Editing a nanobody against an ASCH domain-containing protein

The target was an ASCH domain-containing protein from Cyclobacteriaceae.

Target sequence: MLLGFKKQFTGPILDGTKIFTIREKRKIEPKIGEKLHMYSGLRTKHTELISKEHTLTGIQTVNMLVSKSINRLKVVIYVDDSCLTETQLKMFIQSDGFENIEEFSDFWLEGIFYNKYGYRSIVKNNFVMYHWTGFRF

Starting nanobody, numbered sequentially along the chain: QVQLVESGGGLVQAGGSLRLSCTASGRTLSDVNMAWFRQAPGKEREFLATVKWIEGTTYYMDSVKGRFTISRDKGKNTVYLQMDSLKPEDTAVYYCTAVYLDGGVQRYWGQGTQVTVSS

Modelled complex:
């Protein structure tokens, strides 16, 4: 399975911080035990290998809402239809390779502008986590 | 709580060398990855190298491969970054990290040490 990442995730993948990736669900899902070939800058002249050491160990479903206004940040994540607690959300954010909830939110809100009500938001359905460790939510 | 203290930064001429140290305290180093990052003014933080504490296995970014060497001394709870053939582009604040892999993922950052490479 070929996976492309933004360059910011090279460190977190290699130092073990990032242990899954969130992707739109495929029509044909990969099989457990399939090798993960991880690159940054995929299909560009700056393509760099990150890792080939990992295999797909599991798949969990993800639904999420990210909403940000000037004074409020709301992140709600469901994994396998269970809403993450505040503690689980913190772990999810760090385990996806982000330092904090603000960095996670800005990543997903990239290119989304404030509306006339003063907030930016996205809803992501039909997404999955592809795992390469034994850790589960 | 984990504390990481970097040292060994300073001013050096291009082509010169420096050795950075990072000493960890507050938690036993076992299933841990140690790493070095840097951040130049106005740029994003950049990953450089990592070492697995137990195994000693290393990885380097291409930008520093062949010039920088990460190592550890288990007896001193210390990770090192030997920096050779330094260039003005290496001028940055250098940060040590420790990533604990037991029971979840927890990353800790040092305060950073300044490295300035003059032309």

All structures and binding outcomes described here were predicted by computer, and none was measured.

The first mutant combined K52Y in the binder's CDR2 loop with G104N in CDR3, and the pair was predicted to be unfavorable for binding. One edit replaced a positive charge with an aromatic ring, and the other put a polar side chain on a flexible glycine. Neither the starting design nor the mutant could be placed reliably on the target, so there were no trustworthy contacts to explain the result.

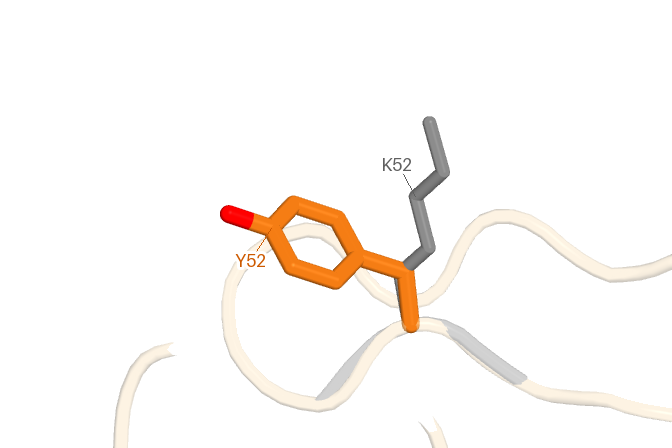
Close-up of K52Y with the old binder laid onto the new pose, showing the old side chain in gray and the new in orange, with no target residue (blue in these views) near enough to draw. The close-ups each come from a single predicted structure, whose polar contacts are dashed; the text follows the consensus of the predictions, so the two can differ.

With V105G and R107Y, both in CDR3, predicted affinity fell below that of the starting design. This mutant gave up a small hydrophobic side chain and a positive charge together. Its position on the target was also uncertain, and the loss could not be assigned to either edit.

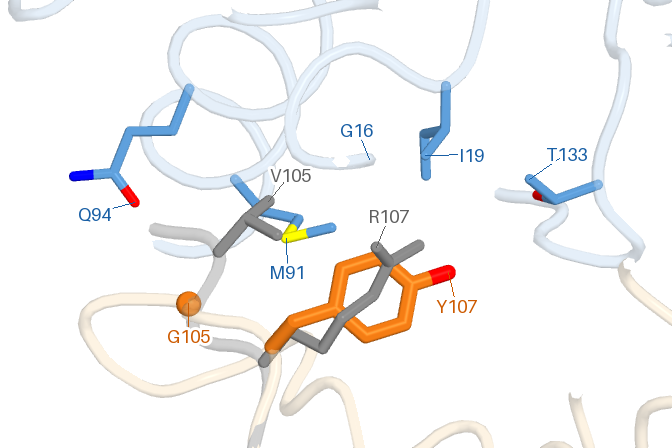
Close-up of V105G and R107Y with the old binder laid onto the new pose, showing target residues G16, I19, M91, Q94 and T133.

There was reason to expect that V105E, made alone, would weaken binding. Glutamate is costly to shield from water unless it finds a polar partner, but without a dependable pose that remained only a possible explanation.

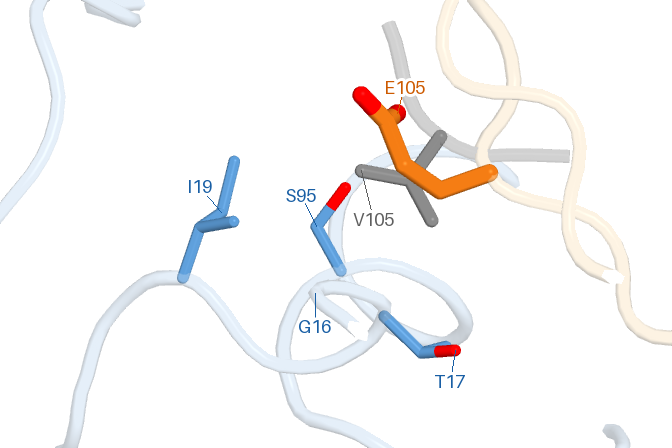
Close-up of V105E with target residues G16, T17, I19 and S95.

The mutant carrying V105I and R107Y was modelled as associating with the target less readily than the starting design. Isoleucine is only slightly larger than valine, so losing the arginine was the bigger chemical change. The pose was still unresolved, however, and the effects could not be separated.

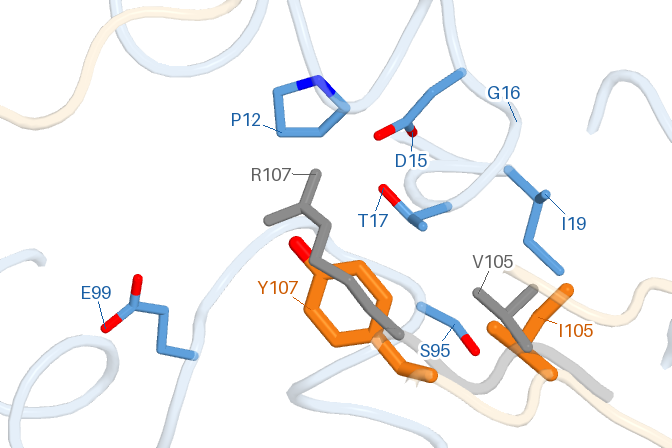
Close-up of V105I and R107Y with target residues including D15, T17, I19, S95 and E99.

R107N on its own rendered the binder less potent in the prediction. Asparagine can form hydrogen bonds but lacks arginine's reach and charge. One of those properties may have mattered, although no reliable contacts were available to show which.

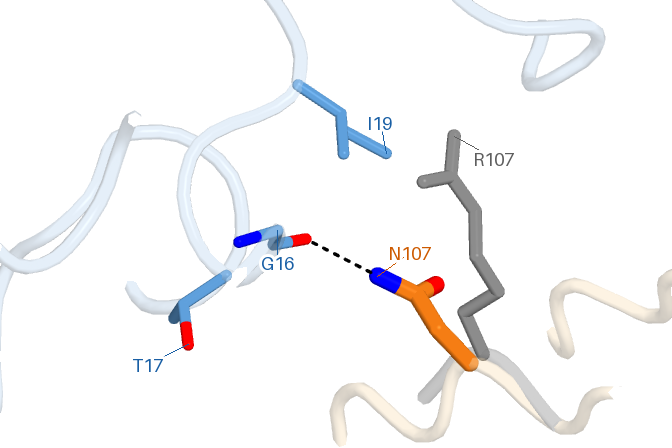
Close-up of R107N with the old binder laid onto the new pose, showing target residues G16, T17 and I19.

Pairing G103D with R107Q in CDR3 was computed to be unfavorable. The edits added an acid and removed a base, making the loop more negative, and the binder again found no convincing placement. Every mutant with a neutral residue at position 107 had so far lost ground, which hinted that the charge was useful.

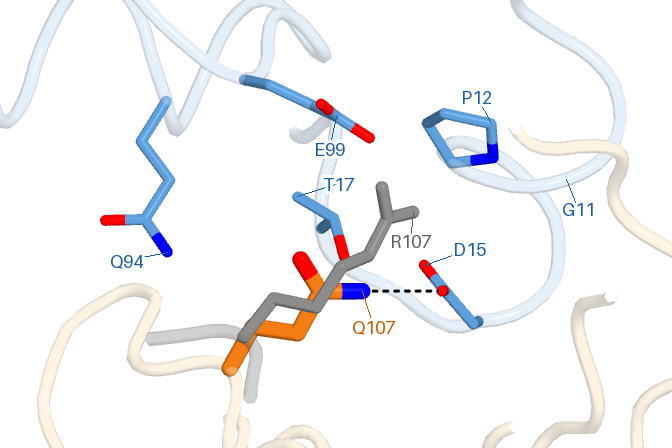
Close-up of R107Q with target residues including D15, T17, Q94 and E99.

When K52Y was made alone, predicted affinity was lower than for the starting design. The edit was therefore costly even without G104N, though the uncertain pose did not reveal why. The starting sequence was still the best design so far.

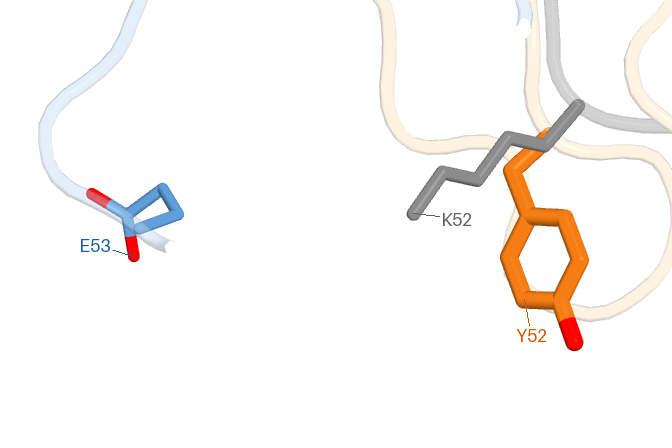
Close-up of K52Y with target residue E53.

The CDR3 edits G104N and R107K together were expected to make binding stronger. The binder now took up a pose that could be interpreted. Its K107 formed salt bridges with the target's D15 and E99 and packed against the target's T17, while its N104 only grazed the target's M91.

Lysine suits such a site because its charged tip can pair with acids while its carbon chain rests on a neighboring residue. Arginine is positive too, so any advantage of lysine presumably lay in its shape or flexibility. Neither edit was tested alone, and N104 could also have helped by changing the loop's conformation. Both were carried forward.

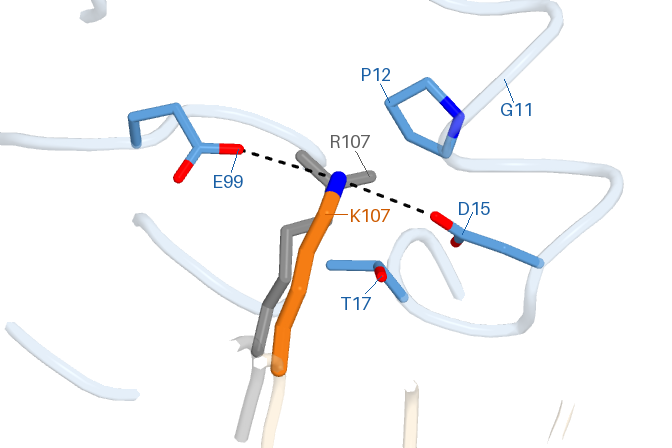
Close-up of R107K with target residues G11, P12, D15, T17 and E99.

With T57K in CDR2 and L101N in CDR3, the binder was predicted to associate more readily than the best design so far. Its T57 had made no consistent contact, whereas K57 just reached the target's E53. Its L101 had packed against the target's G16, whereas N101 lightly touched the target's I19 and T133. Elsewhere, the binder's F37 stopped packing against the target's G11, and the binder's Y59 lost a hydrogen bond to the backbone of the target's L49.

These faint new contacts did not readily explain the gain. A positive charge near an acid may have helped, as may a polar side chain in place of leucine, but the credit belonged to the pair. Both edits were kept.

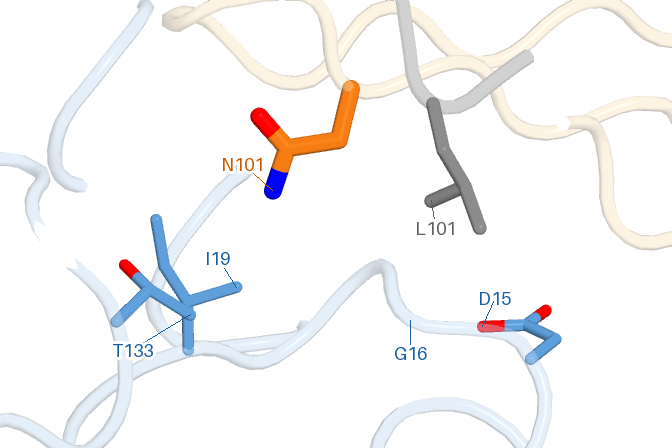
Close-up of L101N with target residues D15, G16, I19 and T133.

K52Y combined with G103R rendered the binder far less potent in the model. In the best design so far, the binder's K52 formed a salt bridge with the target's E53, while Y52 held no consistent contact at all. At binder position 103, glycine and arginine alike merely brushed the target's F135. The lost salt bridge was the most visible cost, but the arginine could have contributed too. Both edits were dropped.

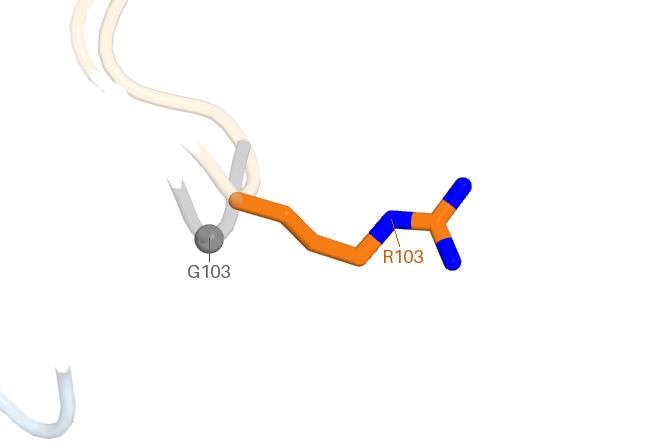
Close-up of G103R, with no target residue near enough to draw.

K52Y alone, on the same background, was predicted to be unfavorable, though less severely than the pair. The binder's Y52 made a hydrogen bond to the backbone of the target's L14 in place of the salt bridge with E53, and the binder's K107 no longer packed against the target's T17. A neutral hydrogen bond apparently did not make up for the charge pair. The milder loss also suggested that G103R had done harm of its own. K52 stayed.

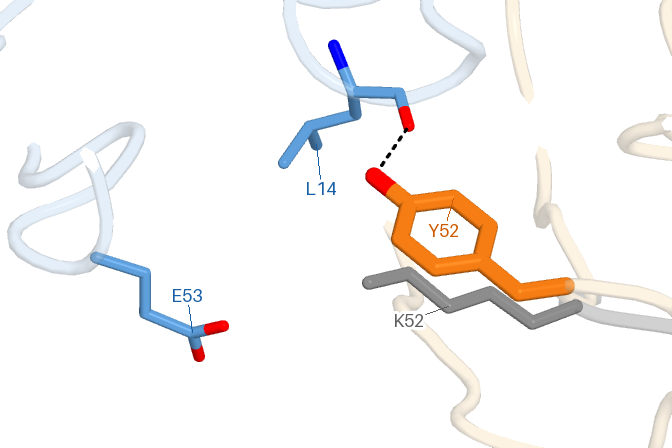
Close-up of K52Y with target residues L14 and E53.

With V32Y in CDR1, predicted affinity rose above that of the best design so far. Neither the valine nor the tyrosine made lasting contact with the target, and the contact changes all appeared in CDR3. The binder's V99 moved its packing from the target's G16 to T17. The binder's N101 gained a hydrogen bond to the backbone of the target's T17 and packed against I19, while the binder's V105 let go of both those target residues.

The tyrosine probably acted indirectly, perhaps by supporting a different arrangement of CDR3. In that arrangement the amide of N101 could pair with the target's backbone, which a leucine side chain cannot do. V32Y was carried forward.

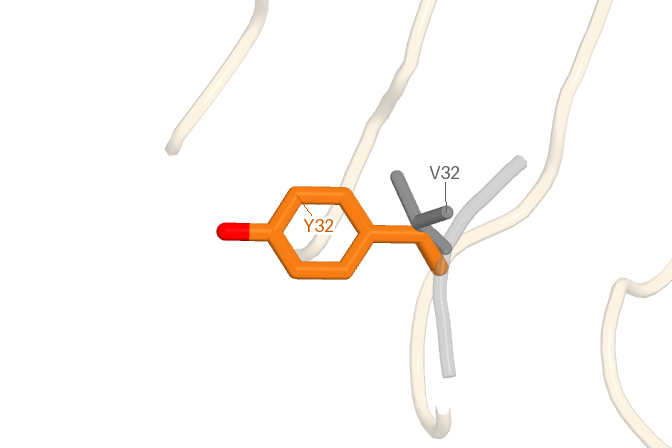
Close-up of V32Y, with no target residue near enough to draw.

There was reason to expect that V105F would make binding much weaker. The binder's V105 had packed against Q94 and S95 in a target helix. F105 still touched the target's Q94 but traded S95 for T17. The ring may have been too bulky to sit where the compact valine did. Glycine, glutamate and isoleucine had also appeared here in losing mutants, though on the starting background and, except for glutamate, alongside another edit. Valine was retained.

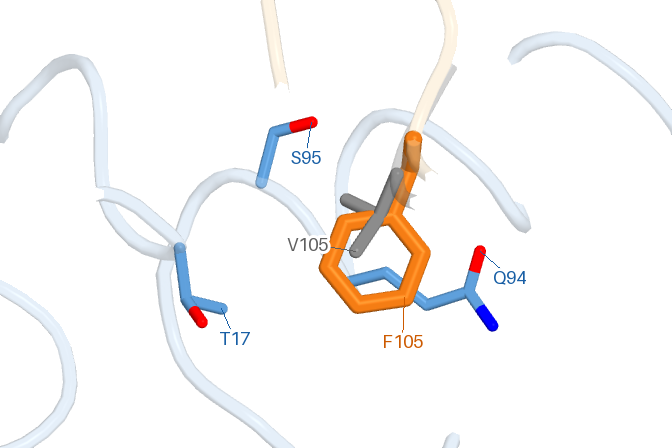
Close-up of V105F with target residues T17, Q94 and S95.

The K52Y mutant of the design now carrying Y32 was modelled as associating less readily than its parent. The salt bridge from the binder's K52 to the target's E53 again disappeared, and Y52 only skimmed the target's L14 and H54. The binder's framework residue R45 also lost its salt bridge with the target's E99, suggesting that the edit disturbed the fit beyond its own site. It was not kept.

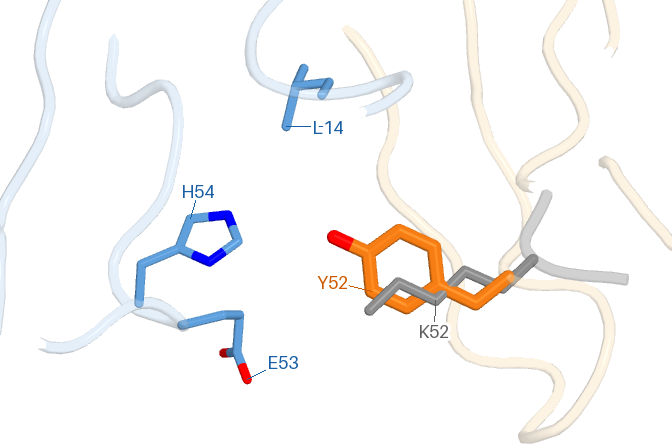
Close-up of K52Y with target residues L14, E53 and H54.

G103R by itself rendered the binder far less potent in the prediction. The binder's G103 had lain in light contact with the target's I19, M91, S95 and F135, and R103 kept only the touch on F135. The binder's K107 gained a salt bridge with the target's E99, but this did not rescue the mutant. Glycine probably let the loop bend or approach the target in a way that a larger residue could not, which would also fit the earlier loss with G103D and R107Q. G103 stayed.

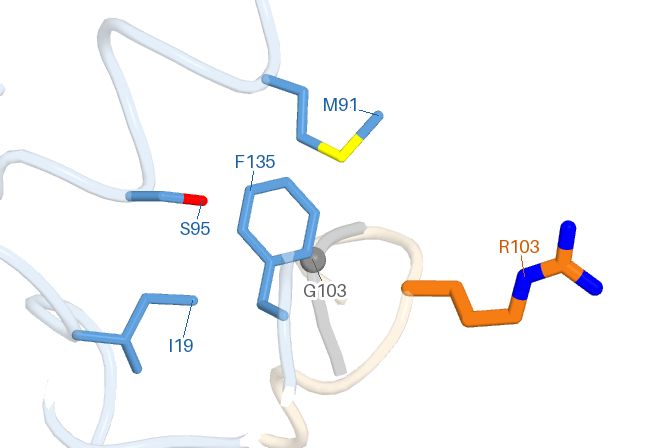
Close-up of G103R with target residues I19, M91, S95 and F135.

The neighboring CDR2 edits K52Y and W53L were together computed to be strongly unfavorable. The binder's Y52 packed against the target's L14, again at the expense of the salt bridge with E53. Neither W53 nor L53 of the binder made consistent contact with the target. Because K52Y alone had cost less on this background, W53L appeared to add to the loss, for reasons the contacts did not show. Neither edit was kept.

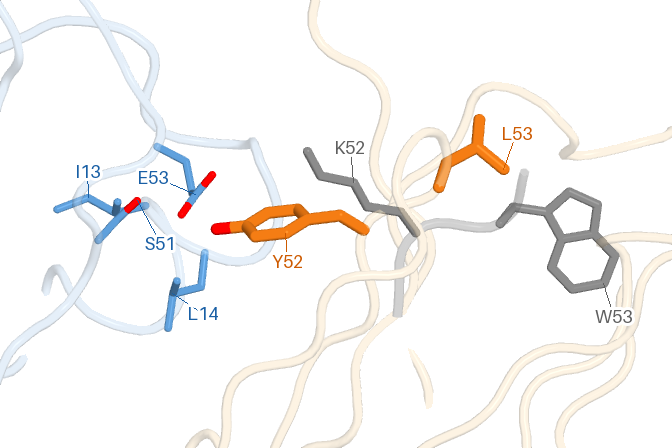
Close-up of K52Y and W53L with target residues I13, L14, S51 and E53.

The best design overall carried V32Y, T57K, L101N, G104N and R107K. It was predicted to bind far better than the starting design, and its interface was modelled with moderate confidence.

Final sequence: QVQLVESGGGLVQAGGSLRLSCTASGRTLSDYNMAWFRQAPGKEREFLATVKWIEGKTYYMDSVKGRFTISRDKGKNTVYLQMDSLKPEDTAVYYCTAVYNDGNVQKYWGQGTQVTVSS

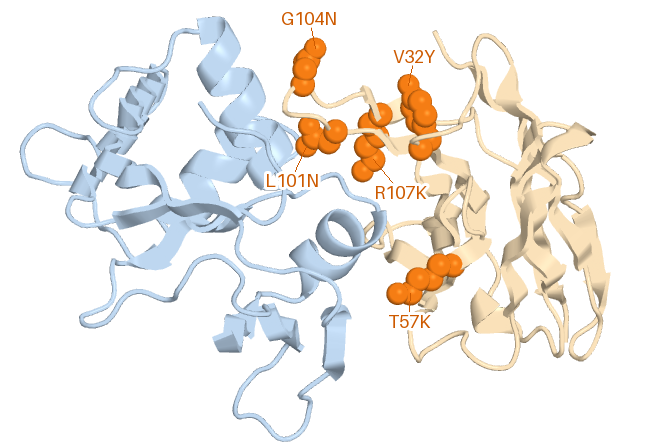
The whole final complex, with the target in pale blue, the binder in pale orange and the side chains that differ from the start as orange spheres.

Against this target, the predictions favored positive side chains facing its acids. The binder's K52 and K57 paired with the target's E53, K107 with the target's D15, and R45 with the target's E99. The evidence was firmest for K52, since every mutant with tyrosine there lost ground. The binder's D62 lay near the like-charged E48 of the target, a possible liability that was never tested.

The target's helical stretch from T10 to D15 was met mostly by hydrophobic and neutral polar side chains. The binder's M61 packed on T10, F47 on G11 and L14, and T50 and Y59 on L14, with Y59 also hydrogen bonding to the target's E53. The binder's N33 packed against the target's D15 and hydrogen bonded to its backbone. None of these binder positions was varied, so their roles rested on the modelled structure alone.

In CDR3, the predictions favored compact residues. The binder's V99 packed on the target's D15 and T17, and V105 on the target's Q94 and S95. The polar N101 hydrogen bonded to the target's S95 and T17 backbone while packing on I19. Away from direct contact, the models preferred tyrosine to valine at binder position 32 and probably tryptophan to leucine at 53. They argued against losing the positive charge at binder position 52 or 107, replacing G103 with a large or charged residue, and putting an acid or a bulky ring in place of V105.